User: The target is antibiotic biosynthesis monooxygenase from Bacillaceae, and the binder is a nanobody, numbered sequentially along its chain.

Target sequence: MIYITAYMNVKREYRDTFLEKVKELIERSNEEEGNYSYRLYEEVDQSNQFVMLEQWRDQHAIDLHNQSEHFQTFFDFAKKILNEPLTIKRFINDDD

Starting nanobody: EVQLVESGGGLVQAGGSLRLSCVASGITIKNRYLAWYRQPPGNERDWVATILGKVTFYADSVKGRFTVSRDNAKNTLYLQMNSLEPEDTATYYCWDSEEGIWGQGTLVTVSS

The predicted pose of the binder on its target:
Amino acid sequence: MIYITAYMNVKREYRDTFLEKVKELIERSNEEEGNYSYRLYEEVDQSNQFVMLEQWRDQHAIDLHNQSEHFQTFFDFAKKILNEPLTIKRFINDDD
Amino acid sequence: EVQLVESGGGLVQAGGSLRLSCVASGITIKNRYLAWYRQPPGNERDWVATILGKVTFYADSVKGRFTVSRDNAKNTLYLQMNSLEPEDTATYYCWDSEEGIWGQGTLVTVSS
């Protein structure tokens, strides 16, 4: 079991577009065979500070996700609209 | 502590090639999320390439010319730069997306 946190600090002028585009990413990611959870959260007191919390079976499932059209399309968009580099952290739990 | 040390920068003529290295310590780079950024003189730091596990992504300006790869045995991330142009002149930085850590940078100067 691998958990992912992906932090995104979205430029204010891109908030609405980000939220629109991220819906397809979430929907398509939840349909992937190796995905257990793919949920977007926003920090209560810091608007436009988002985290994607993800739960994957294994690294192979993540590799397939990273190769997917829905991820690659979103990644290319995201690079243009963030205030700072993406921080993506993996947490490996073998006991699940 | 996680440390990233870039090397391989230098002066190269336009059309030439150069390979940058980023040696990691305090982590194992296998499957790790890593990136290359560059800072042209007097400008902001720009994204160049990202490797997420086995998958690679490139900025439009470098696609087809630059290749990111890793050597797990040497715990080293590479950036192979071909068909270099003067606009590629920058300090190149390795970025560990998982800990949010930069290397010290290595300067690449492309002369005409």

All structures and binding effects here are predicted rather than measured.

The first candidate combines R32N in CDR1 with S97M in CDR3. R32 grazes the target's R90, while S97 hydrogen-bonds to the backbone of its L86 and I88. What happens?

Expert: Predicted affinity is lower, so the start remains the template. N32 still grazes R90. M97 keeps the backbone-to-backbone bond with I88 but trades serine's side-chain bonds for nonpolar contact. The target's Q59, D63 and K89 also lose contacts. Neither edit can be blamed separately.

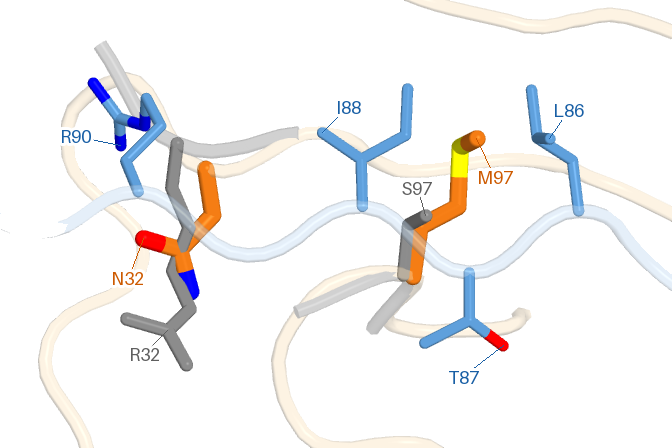
S97M and R32N beside the target's L86, I88 and R90, with old side chains gray, new ones orange and target residues blue. The close-ups each come from a single predicted structure, whose polar contacts are dashed; the text goes by what most predictions agree on, which may be fewer bonds.

User: What about S97G alone, removing the hydroxyl that bonds to the target's backbone?

Expert: It is a predicted gain and becomes the template. G97 keeps the backbone bond to I88, and the binder's Y33 exchanges its bond to the target's N66 for one to L86's backbone. Although the binder's E98 loses its salt bridge with R90, glycine may let the loop settle better against the target's strand.

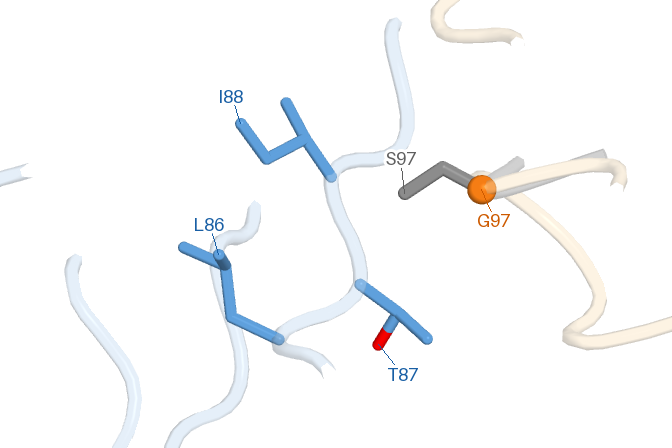
S97G beside the target's L86, T87 and I88.

User: In CDR1, Y33 now bonds to the target's L86 and rests against T87 and I88. How does Y33H fare?

Expert: The candidate is more likely to bind, by the model, and is carried forward. H33 touches I88 and hydrogen-bonds to its backbone, though the binder's N31 loses a bond to R90. A smaller polar ring probably suits this strand edge.

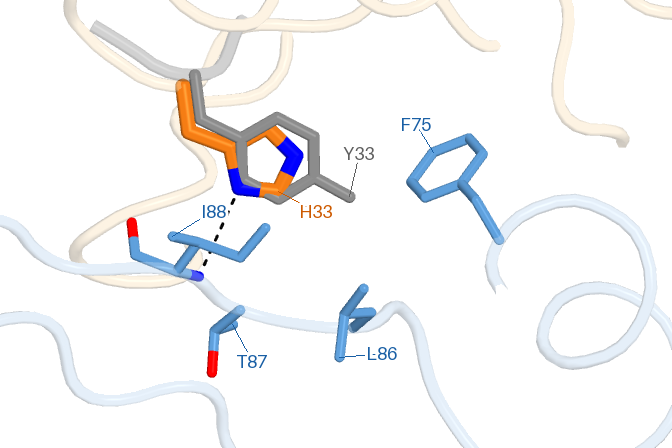
Y33H near the target's F75, L86, T87 and I88.

User: E98 in CDR3 lies against the target's K89. What does E98W do?

Expert: It causes a large predicted loss. W98 contacts both K89 and R90, but extra contact apparently cannot replace a negative charge beside these basic residues.

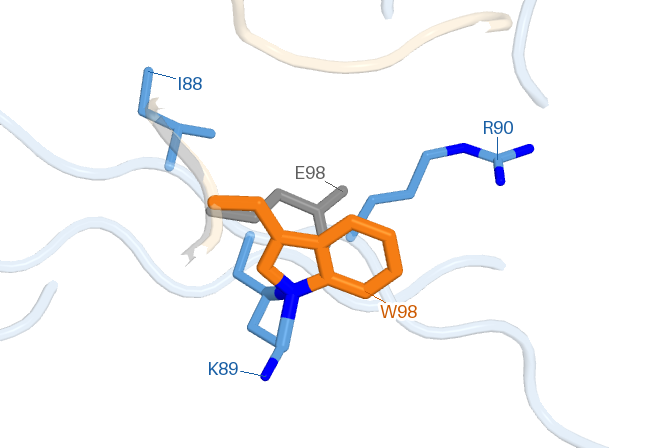
E98W beside the target's I88, K89 and R90.

User: And E98M, putting a slimmer side chain against the target's K89?

Expert: That is computed to be highly unfavorable. M98 touches K89 just as glutamate does, which suggests that the missing charge matters more than bulk.

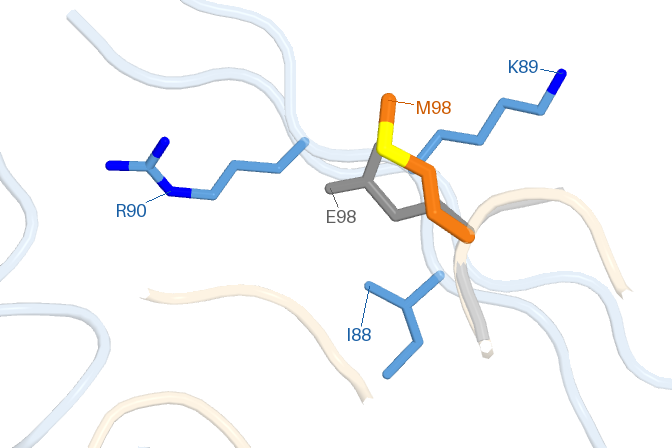
E98M facing the target's K89 and R90.

User: Next come H33F and F57L. H33 bonds to the target's I88, and F57 in CDR2 meets its F71, Q72 and F75.

Expert: Together they are predicted to be harmful. F33 touches F75 and L86 through I88 but cannot form histidine's hydrogen bond. L57 misses F71, and the binder's W47 and T50 leave F75. Either change could be responsible.

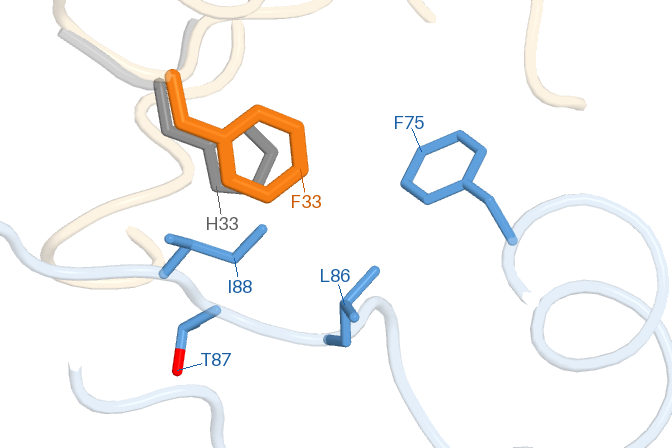
H33F among the target's F75, L86, T87 and I88.

User: What about G97I with E98D, where G97 pairs with the target's I88 backbone and E98 touches K89?

Expert: This candidate is far less likely to bind, by the model, and has no reliable placement on the target. Isoleucine may crowd the strand, or aspartate may keep the charge but lack the reach.

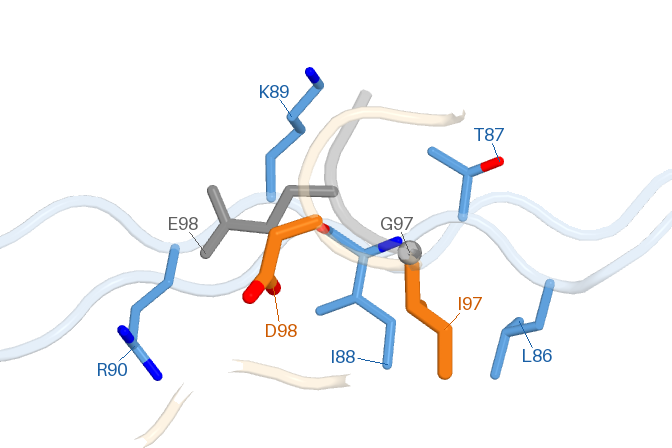
G97I and E98D with the target's L86 through R90.

User: Suppose F57Y joins G97R. F57 contacts the target's F71, Q72 and F75, and G97 bonds to I88.

Expert: Predicted affinity is much lower, and the binding arrangement is too uncertain to give contacts. A long, positive arginine could be awkward near the target's K89, but tyrosine's contribution is unknown.

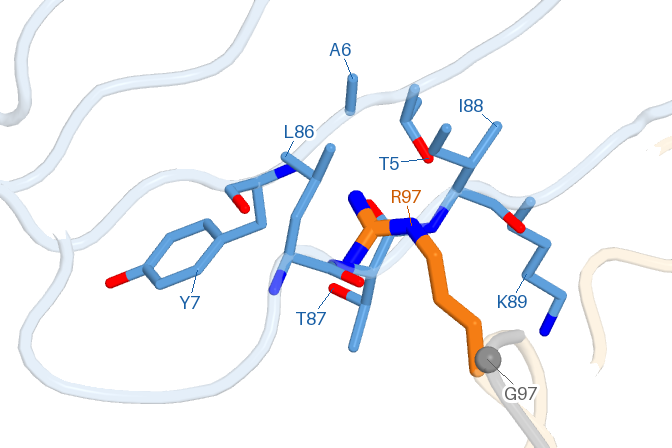
G97R laid onto the earlier design's pose, near the target's Y7 and L86 through K89.

User: How about K30E in CDR1 and V55T in CDR2? K30 just brushes the target's R90, while V55 sits against N66 and Q67.

Expert: The pair is predicted to be helpful, and both edits enter the template. The contacts stay the same, so they don't explain the result. E30 may complement R90's charge, and T55 may suit its polar neighbors while keeping valine's shape, but neither is tried alone.

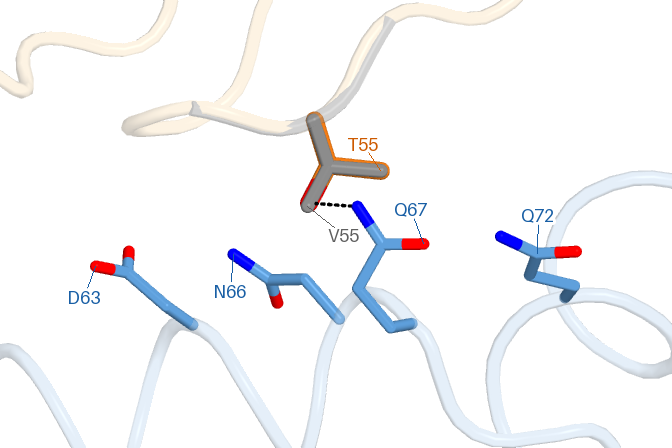
V55T beside the target's D63, N66 and Q67.

User: G97 meets the target's I88 through backbone alone. What follows from G97T?

Expert: A large predicted loss follows. T97 keeps that bond and adds another to I88, and the target's R90 gains contacts, yet the binder's W95 leaves T87. The contacts hardly explain so large a drop; a side chain here may strain the loop.

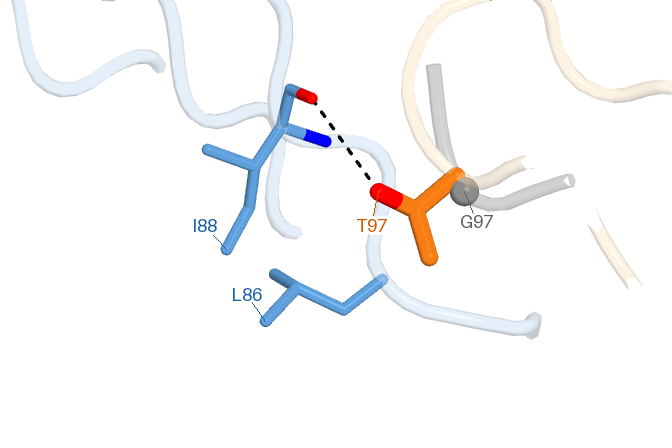
G97T beside the target's L86 and I88.

User: In CDR2, T50 touches the target's F75 and K54 touches D63. What about T50L with K54P?

Expert: The combination is computed to be strongly unfavorable. Both new residues keep those partners, but the binder's H33 loses its bond to I88, W47 leaves F75 and T55 leaves Q67. Leucine's bulk or proline's rigidity may shift the loop, and proline also removes a positive charge beside D63.

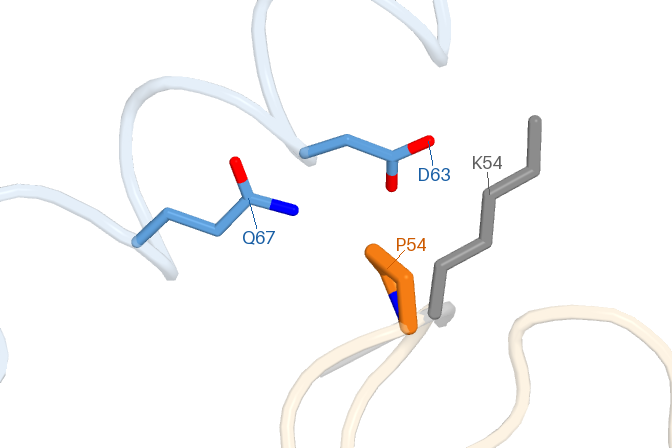
K54P near the target's D63 and Q67.

User: Consider F57L with E98I, replacing the ring against the target's F71, Q72 and F75 and the acid beside K89.

Expert: Binding is far less likely, by the model, with no trustworthy docked structure. This fits the earlier losses from uncharged residues at 98, though leucine may contribute too.

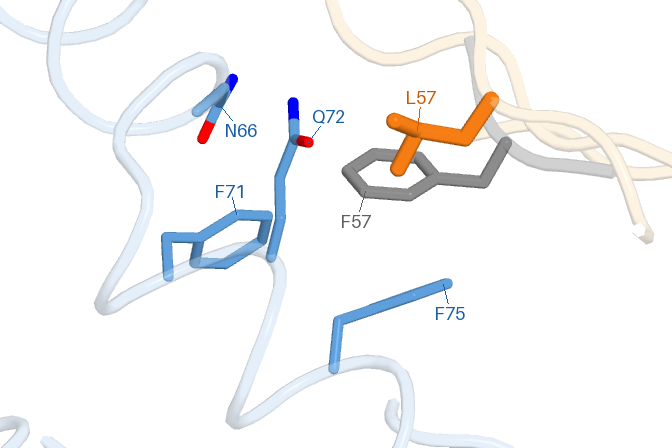
F57L with the target's N66, F71, Q72 and F75.

User: L52 in CDR2 reaches the target's N66, F71 and I88, and T55 meets N66 and Q67. How do L52V and T55S fare?

Expert: Predicted affinity falls sharply. V52 only skims N66, and S55 makes just glancing contact with D63, N66 and Q67. Shortening both side chains probably leaves the loop loosely fitted against the target's helix.

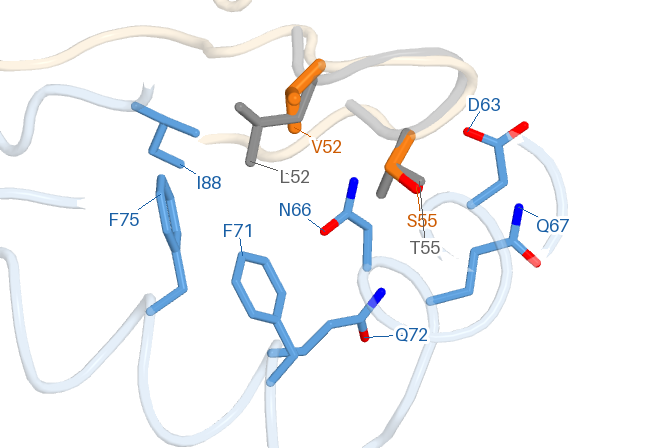
L52V and T55S facing the target's N66, Q67, F71 and I88.

User: What of K54Y with T55D? K54 lies against the target's D63, and T55 against N66 and Q67.

Expert: They are predicted to be very harmful. Y54 scarcely reaches D63. D55 gains a hydrogen bond to Q67 but brings its negative charge close to D63, so the pair likely replaces attraction with repulsion.

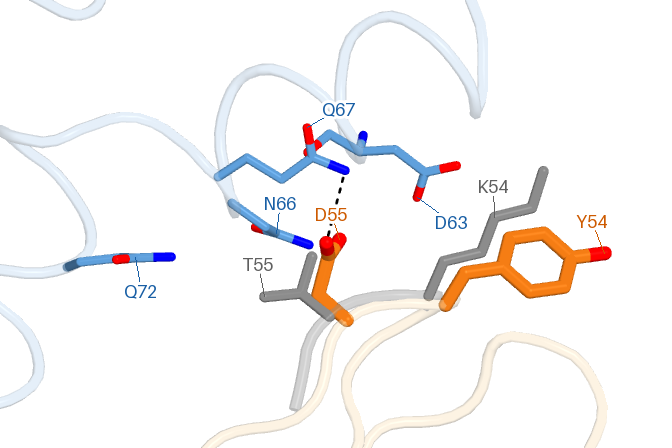
K54Y and T55D near the target's D63, N66 and Q67.

User: G53 in CDR2 has only faint contact with the target's Q59 and D63. What does G53D do?

Expert: The predicted loss is large. D53 hydrogen-bonds to Q59 and N66 but sits near the like-charged D63. The binder's K54 leaves D63 and H33 loses its bond to I88, suggesting that repulsion or crowding displaces the loops.

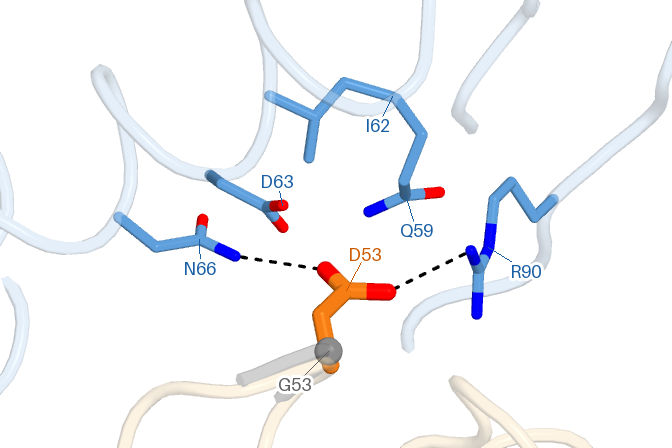
G53D among the target's Q59, D63 and N66.

User: And L52F, enlarging the side chain that meets the target's N66, F71 and I88?

Expert: It is computed to be unfavorable. F52 keeps N66 and I88 and reaches I62 and R90, but leaves F71. The binder's K54 gains a backbone bond to D63, while H33 loses its bond to I88. The ring probably fits this space less well than leucine.

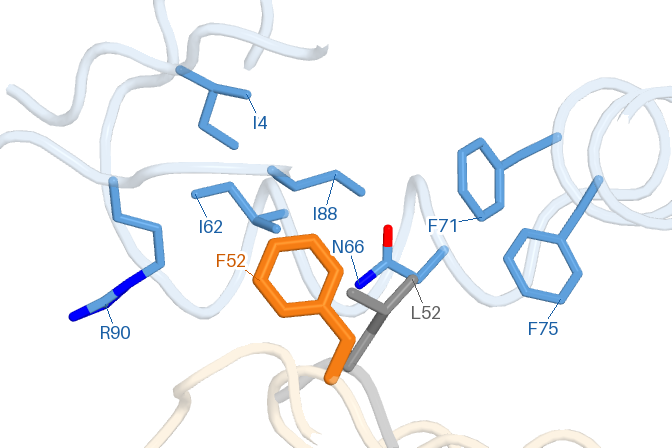
L52F among the target's I62, N66, F71, I88 and R90.

User: What about G53R with F57M? G53 brushes the target's Q59 and D63, and F57 rests on F71, Q72 and F75.

Expert: Predicted affinity is lower. M57 keeps phenylalanine's partners. R53 forms a salt bridge with D63 but approaches the positive R90, and the binder's N31, H33 and K54 all lose interactions. Position 53 may have little room for either charge, though F57M could share the blame.

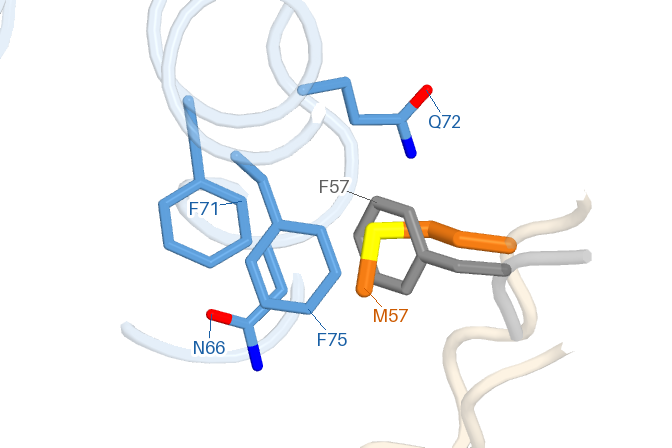
F57M beside the target's F71, Q72 and F75.

User: Which design is best overall, and what does this target want?

Expert: The best carries K30E, Y33H, V55T and S97G. Its predicted affinity is far higher than the start's, and its interface is modelled with confidence.

Final nanobody: EVQLVESGGGLVQAGGSLRLSCVASGITIENRHLAWYRQPPGNERDWVATILGKTTFYADSVKGRFTVSRDNAKNTLYLQMNSLEPEDTATYYCWDGEEGIWGQGTLVTVSS

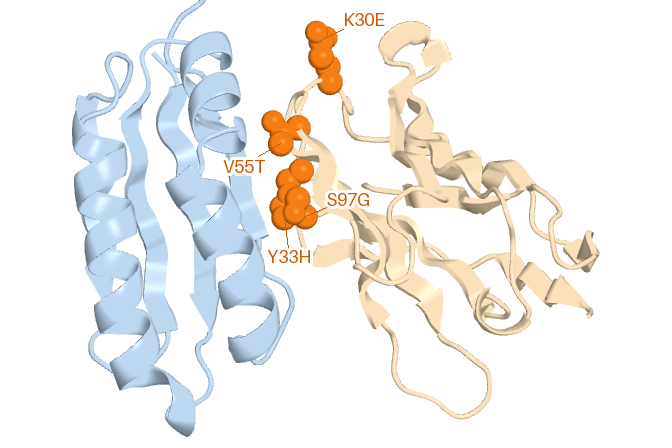
The whole final complex, with the target pale blue, the binder pale orange and side chains that differ from the start as orange spheres.

Along the target's strand, the predictions favor glycine at binder position 97 and histidine at 33, both bonding to I88's backbone. They favor glutamate at 98 beside K89, which also forms a salt bridge with the binder's unedited E99. The binder's Y37 and W95 cover the target's P85.

Against the helices, they favor keeping the binder's W47, T50 and F57 around F75, a medium-sized hydrophobic leucine at 52, glycine at 53, and lysine at 54 beside D63. T55 and E30 are supported only as a pair, and the evidence for 50, 54 and 57 also comes from combined edits.

The predictions argue against side chains at 97, uncharged residues at 98, acids near the target's D63, and edits that disturb the bond between the binder's H33 and I88. Added contacts often accompany predicted losses here, so fit and charge appear to matter more.